# Substitutions in a minibinder against a Geminicoccaceae cell wall hydrolase

The starting design is a helical minibinder of 94 residues, set against a cell wall hydrolase from a Geminicoccaceae bacterium. Every structure and effect described here is a computed prediction, not a measurement.

Target sequence, possibly one domain of the protein: MSWKVLAMAVTIGSSLIWTPADAQDVDAESRRMFALNLYHEARSEGREGMIAIGWVVLNRVADGKYPDSITGVITQKRGSRCEWGWWCDGKSDAPTEEGKWEEAQEIAGEMLGSQPPADPTGGALWFHETFRDRPGWMGSDVARTATLGRHHFYGRN

Starting design: MKEKVKEFYEKHIGKFDFTEEEKEEIKKALLELKSKVGMEEPSSTEIKDAVENVEKVFSKLGIDADKLFDFLAQAKSDFETEEMIDMIIELLEQ

Here is the predicted structure of the unmutated complex.
Amino acid sequence: MSWKVLAMAVTIGSSLIWTPADAQDVDAESRRMFALNLYHEARSEGREGMIAIGWVVLNRVADGKYPDSITGVITQKRGSRCEWGWWCDGKSDAPTEEGKWEEAQEIAGEMLGSQPPADPTGGALWFHETFRDRPGWMGSDVARTATLGRHHFYGRN
Amino acid sequence: MKEKVKEFYEKHIGKFDFTEEEKEEIKKALLELKSKVGMEEPSSTEIKDAVENVEKVFSKLGIDADKLFDFLAQAKSDFETEEMIDMIIELLEQ
Repeated sequence: MSWKVLAMAVTIGSSLIWTPADAQDVDAESRRMFALNLYHEARSEGREGMIAIGWVVLNRVADGKYPDSITGVITQKRGSRCEWGWWCDGKSDAPTEEGKWEEAQEIAGEMLGSQPPADPTGGALWFHETFRDRPGWMGSDVARTATLGRHHFYGRN
Repeated sequence: MKEKVKEFYEKHIGKFDFTEEEKEEIKKALLELKSKVGMEEPSSTEIKDAVENVEKVFSKLGIDADKLFDFLAQAKSDFETEEMIDMIIELLEQ
């Protein structure tokens, strides 16, 4: 790693961190997919919730054990089920709440732009609602990294 | 637990006078939420839709949905979340 990479990666190593430069390779369809995911997964969570759930997607893209593209992460399947339920629920994906859709698109543009909001999740890869149990698969190798709005967020321990 | 639910109810829901039709709307939204909490593997969309429905009903009736979800977040298990919802419905029906 050159000294320039170290200065640019003050926040952490390049192979595990999403950076604004990564966004320059994201095509228009993937940008729309990102906005749709914010809308469907977080439209009732407000700006902070949309940013947090958006960062889970970007953290997965950077992780190396998940697909290495936004569309790949969002369309990922686990067995016969999709990781992101809206993608496979058999319903129209088209947003119906215009104001929430406009907010999702604005936040997506910020997150995939030159000055993305900071990751409030502490690098999280997983989340679940605060009013539900921690999933049983989350053993000692999974640590809670944040609680934001109505979600607990988790990363590798 | 019963006293905590009663205090929550009186402060945030029971202060309003609802018609029987409005009470039925609240009950239906809460039962839908309870059904998704009780599922072993609900999709993220199923949970989000139930939450959104509670929010829409509550907003229409002047109830602060954020207070409900803050309260439910205190549950120590899915079973306890379901019990809290059941107790709210019982109080509503009185």

The binder's third helix runs past target Trp86, Glu129, Arg43 and Glu97, and the loop before it approaches target Arg81 and Arg132. Binder Leu33, Val37, Ile47, Val51 and Phe69 gather around target Phe131, while binder Glu55 and Asp66 pair with target Arg150. Each mutant carries one substitution in the binder and is compared with the parent sequence, the best design up to that point.

## Ala73→Asp

Ala73, in binder helix 4, rests against target Thr130. With aspartate here, predicted binding is weaker, and alanine stays. Asp73 still touches Thr130, but binder Lys48 loses its hydrogen bond to target His151. A likely cost is that the carboxylate sheds water without gaining a positive partner.

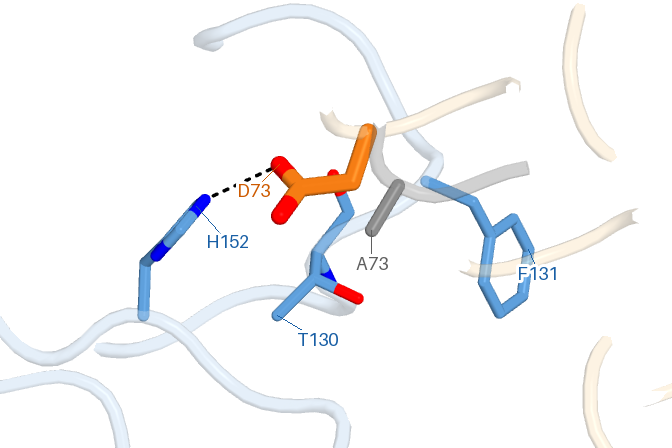
Ala73→Asp beside target Thr130 and Phe131, with the old side chain gray, the new one orange and target residues blue. These views use one predicted model apiece and draw its polar contacts as dashes; the description keeps to bonds found in a majority of the models.

## Thr45→Arg

Thr45, at the start of binder helix 3, lies against target Trp86. Arginine makes predicted binding stronger, and this mutant becomes the parent sequence. Arg45 keeps the Trp86 contact, touches target Lys91, forms salt bridges with target Asp89 and Asp93, and hydrogen-bonds to the target backbone at Trp86 and Ser92. Its length probably lets a positive, hydrogen-donating group reach deep into this acidic loop.

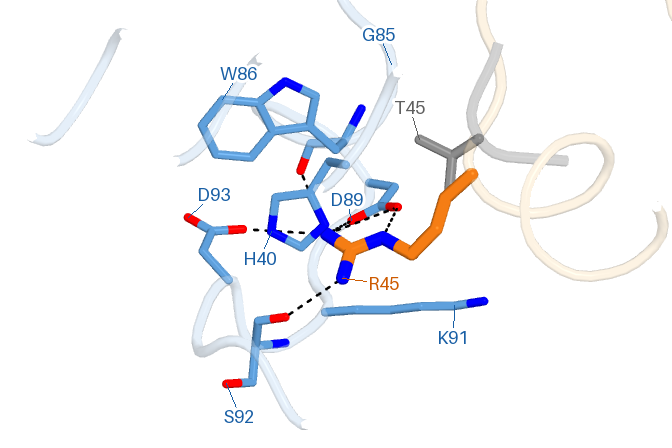
Thr45→Arg with target Trp86, Asp89, Lys91, Ser92 and Asp93.

## Glu55→Ala

Glu55 of binder helix 3 leans on target Arg150 and forms a salt bridge with it. Predicted binding is weaker for the alanine mutant, which is set aside. Ala55 has no steady target contact, and the bridge from binder Glu52 to target Arg43 also disappears. Lost charge pairing is the likely cause.

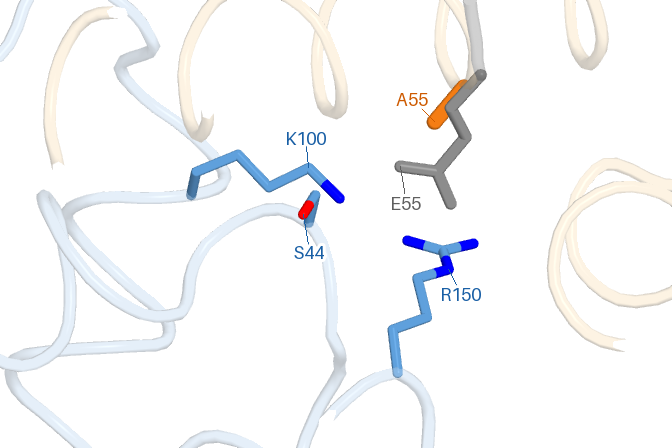
Glu55→Ala with target Ser44, Lys100 and Arg150.

## Lys56→Glu

Lys56, next along the binder helix, forms a salt bridge with target Glu97. Reversing its charge weakens predicted binding, so lysine is retained. Glu56 sits close to Glu97, presumably turning an attraction into a repulsion.

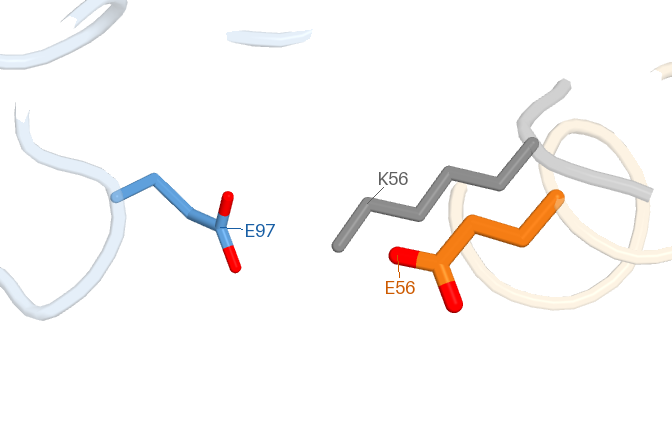
Lys56→Glu opposite target Glu97.

## Phe69→Trp

In binder helix 4, Phe69 lies against target Phe131 and Arg150. Predicted binding is much weaker with tryptophan, and the substitution is dropped. Trp69 touches the same residues, but binder Leu33 leaves Phe131, and binder Val37 and Met39 lose their backbone hydrogen bonds to target Arg132. The larger ring may push apart a closely fitted cluster.

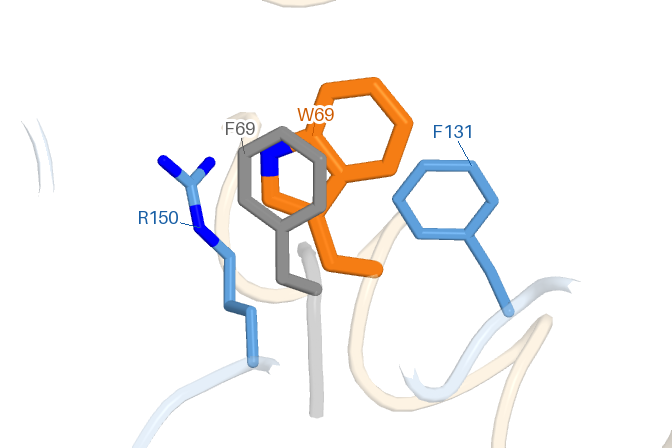
Phe69→Trp with target Phe131 and Arg150.

## Thr81→Val

Thr81, in binder helix 5, touches target Phe131 and hydrogen-bonds to its backbone. Valine leaves predicted binding about the same, and the parent sequence keeps threonine. Lacking a hydroxyl, Val81 only grazes Phe131. Either the hydrogen bond contributes little, or new contacts, such as a salt bridge from binder Glu41 to target Arg81, offset its loss.

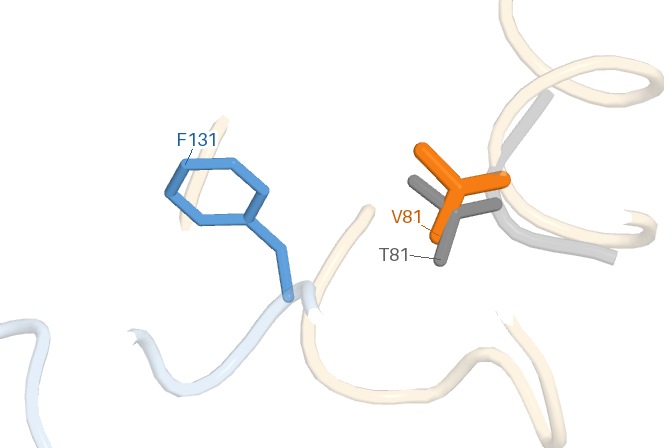
Thr81→Val next to target Phe131.

## Lys48→Arg

Lys48, in binder helix 3, forms salt bridges with target Glu41 and Glu129 and hydrogen-bonds to target His151 and to the backbone of target Glu41. The arginine mutant has weaker predicted binding and is not kept. Arg48 gives up those partners, bonds to the backbone of target His40 and lies near the like charge of target Arg43. The site seems to fit lysine's compact ammonium group better than a broad guanidinium.

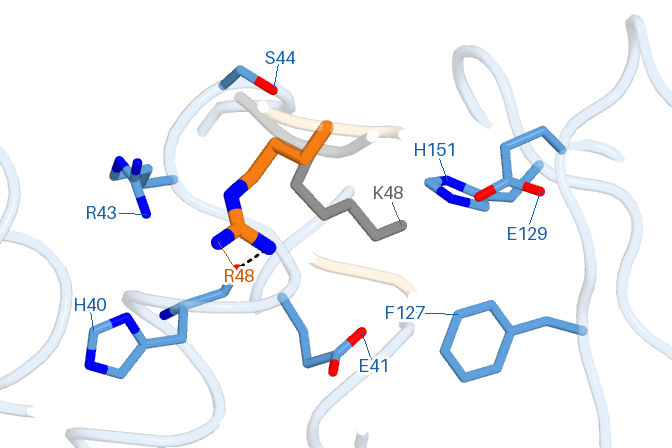
Lys48→Arg among target His40, Glu41, Arg43, Glu129 and His151.

## Ile47→Tyr

Ile47 of binder helix 3 nestles against target Glu129, Phe131 and Arg132. With tyrosine, predicted binding is far weaker, so isoleucine remains. Tyr47 still touches Glu129 and Arg132 and hydrogen-bonds to the latter, but it loses Phe131, and the preceding binder loop loses hydrogen bonds to the target. Accommodating the hydroxyl may draw the ring out of the nonpolar cluster.

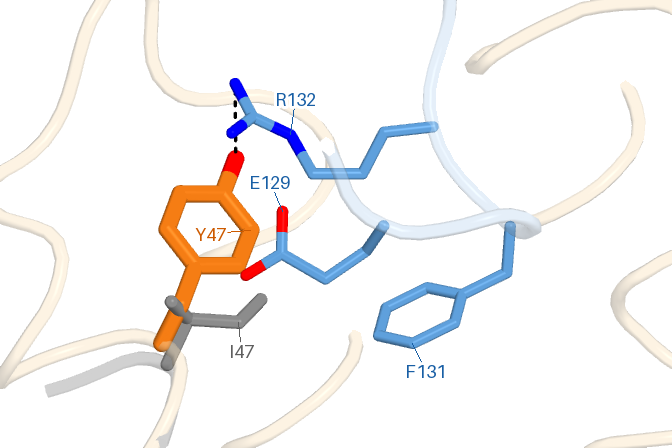
Ile47→Tyr with target Glu129, Phe131 and Arg132.

## Arg45→Asp

Binder Arg45 stretches from target Trp86 to the acidic pair Asp89 and Asp93. Aspartate gives weaker predicted binding and is not adopted. Asp45 keeps the Trp86 contact and finds a salt bridge with target Arg43, but it loses arginine's polar contacts and places a negative charge near Asp89. The new bridge probably repays only part of that cost.

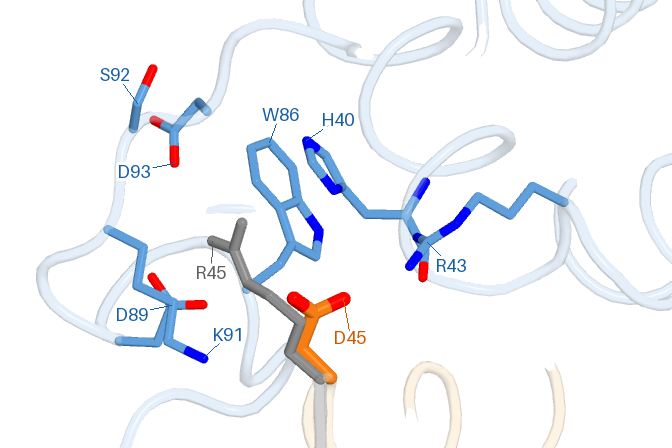
Arg45→Asp with target Arg43, Trp86, Asp89 and Asp93.

## Arg45→Leu

Here leucine replaces binder Arg45, with its salt bridges and its hydrogen bonds to the target backbone at Trp86 and Ser92. Predicted binding becomes much weaker, and arginine stays. Leu45 touches target Trp86 and Asp89 but makes no polar interaction. Covering a carboxylate with hydrocarbon, with no compensating salt bridge, may explain why the loss exceeds that with aspartate.

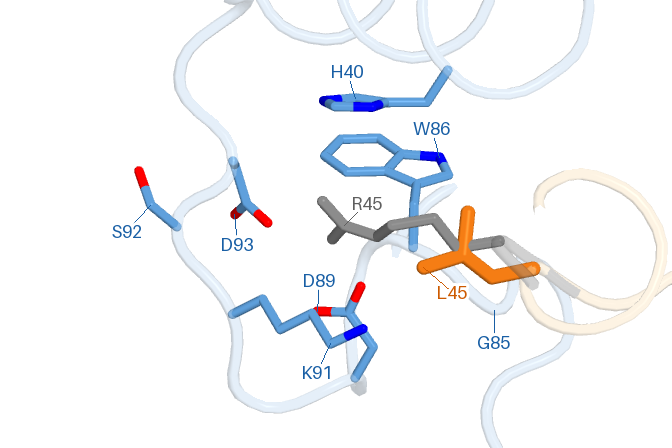
Arg45→Leu with target Trp86, Asp89, Ser92 and Asp93.

## Val37→Ile

Val37, in binder helix 2, touches target Phe131 while its backbone hydrogen-bonds to target Arg132. Predicted binding is essentially unchanged with isoleucine, and valine is retained. Ile37 reaches both target residues, but backbone hydrogen bonds to Arg132 are lost, as is the contact of binder Leu33 with Phe131. The gains and losses appear to cancel.

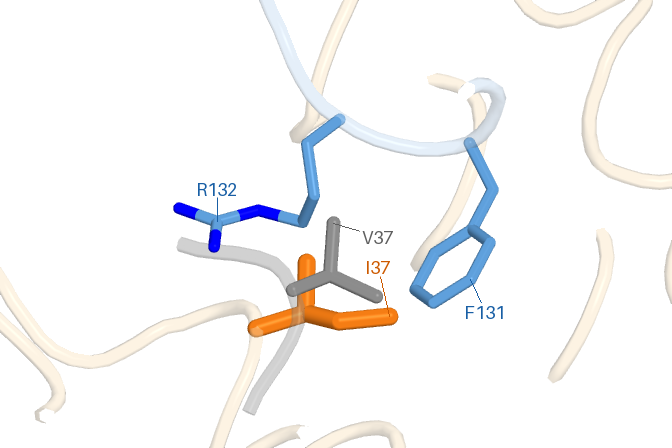
Val37→Ile beside target Phe131 and Arg132.

## Glu41→Tyr

The binder's Glu41, in the loop before helix 3, meets the target only through a backbone hydrogen bond to Arg132. Tyrosine makes predicted binding much stronger and joins Arg45 in the parent sequence. Tyr41 fits against target His128, Arg132 and Pro135, and hydrogen-bonds to His128 and the backbone of target Asp133. Nearby, binder Ser43 switches its hydrogen bonds to target Glu129 and Arg132. The ring probably fills a previously unused niche, with its hydroxyl fixing it in place.

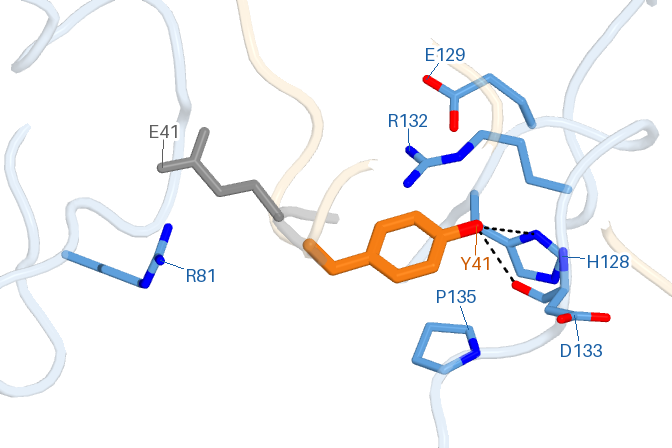
Glu41→Tyr with target His128, Arg132, Asp133 and Pro135.

## Tyr41→Asn

Binder Tyr41 occupies the niche formed by target His128, Arg132, Asp133 and Pro135. When asparagine takes its place, predicted binding is far weaker, so tyrosine is kept. Asn41 touches only target Arg81, and binder Val37 and Met39 lose their backbone bonds to Arg132. A short polar side chain apparently cannot supply the ring's reach and surface.

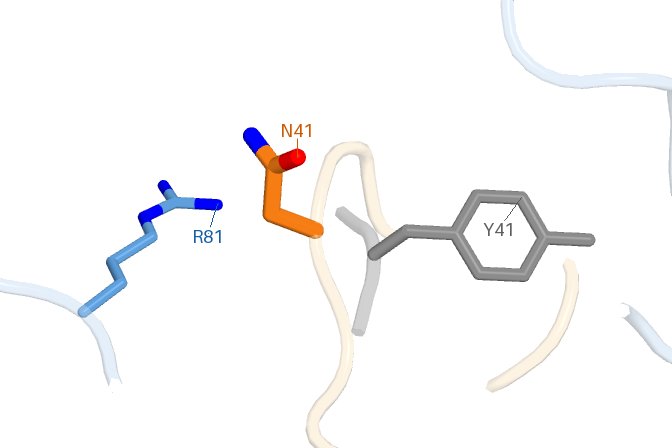
Tyr41→Asn near target Arg81, with the parent binder superimposed on the mutant's pose.

## Glu40→Gln

Glu40, in the same binder loop, forms a salt bridge with target Arg81. Glutamine makes no appreciable difference to predicted binding, and the parent sequence stands. Gln40 loses the bridge and merely brushes target Arg132, with no other contacts changed. The bridge therefore seems dispensable, perhaps because water competes for both charges.

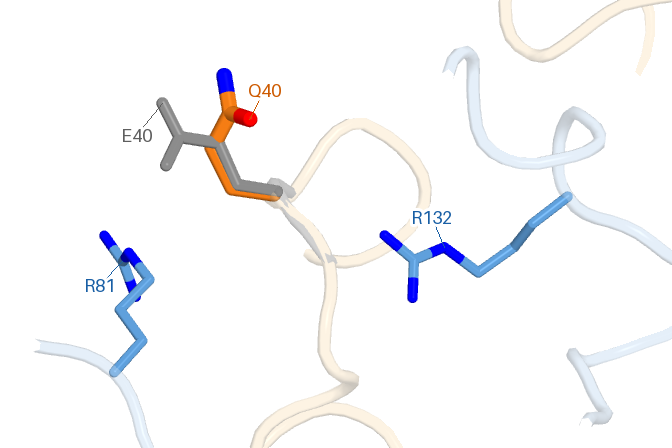
Glu40→Gln with target Arg81 and Arg132.

## Ile47→Phe

In the current parent sequence, binder Ile47 contacts target Phe131 and Arg132. Predicted binding holds about level with phenylalanine, which is not carried forward. Phe47 keeps both contacts and adds target Glu129, while binder Leu72 meets Phe131 and binder Leu33, Val37 and Val51 leave it. This suggests that tyrosine's hydroxyl, more than its ring, causes the earlier loss, although the two mutants have different parents.

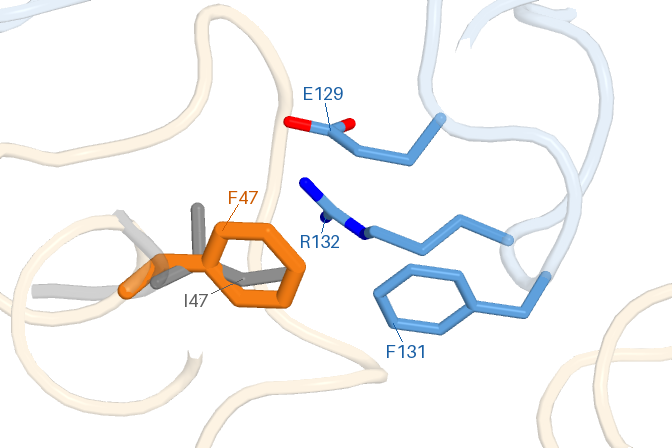
Ile47→Phe with target Glu129, Phe131 and Arg132.

## Arg45→Thr

This substitution restores the starting threonine, now alongside binder Tyr41, in place of the arginine that engages target Trp86, Asp89, Lys91, Ser92 and Asp93. The result is much weaker predicted binding, and arginine is retained. Thr45 only hydrogen-bonds to Asp89, and binder Val37 and Met39 let go of the hydrogen bonds their backbones make to target Arg132. Arginine's reach and charge thus appear to matter even with Tyr41 present.

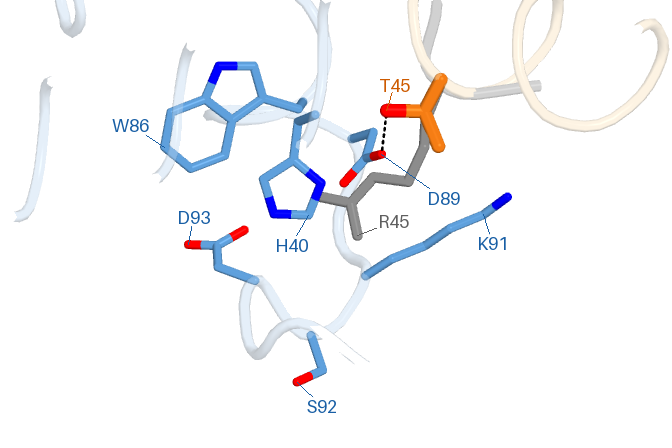
Arg45→Thr with target Trp86, Asp89, Lys91, Ser92 and Asp93.

## The final design and what the target favors

The best design carries Thr45→Arg and Glu41→Tyr. Its predicted binding is much stronger than that of the starting design, and its interface is modelled with confidence.

Final sequence: MKEKVKEFYEKHIGKFDFTEEEKEEIKKALLELKSKVGMEYPSSREIKDAVENVEKVFSKLGIDADKLFDFLAQAKSDFETEEMIDMIIELLEQ

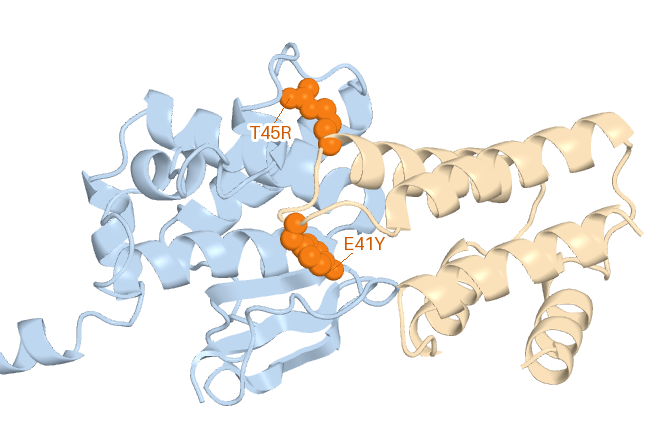
The whole final complex, with the target pale blue, the binder pale orange and the substituted side chains Tyr41 and Arg45 as orange spheres.

The predictions favor arginine at binder position 45, where a long, positive side chain reaches target Asp89 and Asp93, over threonine, aspartate or leucine. At binder position 41 they favor tyrosine, a hydrogen-bonding ring set against target His128, Arg132 and Pro135, over glutamate or asparagine. Along helix 3 they prefer matched charges: lysine rather than arginine at 48 for target Glu41 and Glu129, glutamate at 55 for target Arg150, and lysine at 56 for target Glu97.

Around target Phe131, the predictions favor nonpolar side chains of fitting size, with isoleucine or phenylalanine at binder position 47 and phenylalanine at 69. Binder positions 37, 40 and 81 tolerate the conservative substitutions tried. The predictions argue against a tyrosine hydroxyl at 47, tryptophan's bulk at 69, and a negative charge at 56 or 73.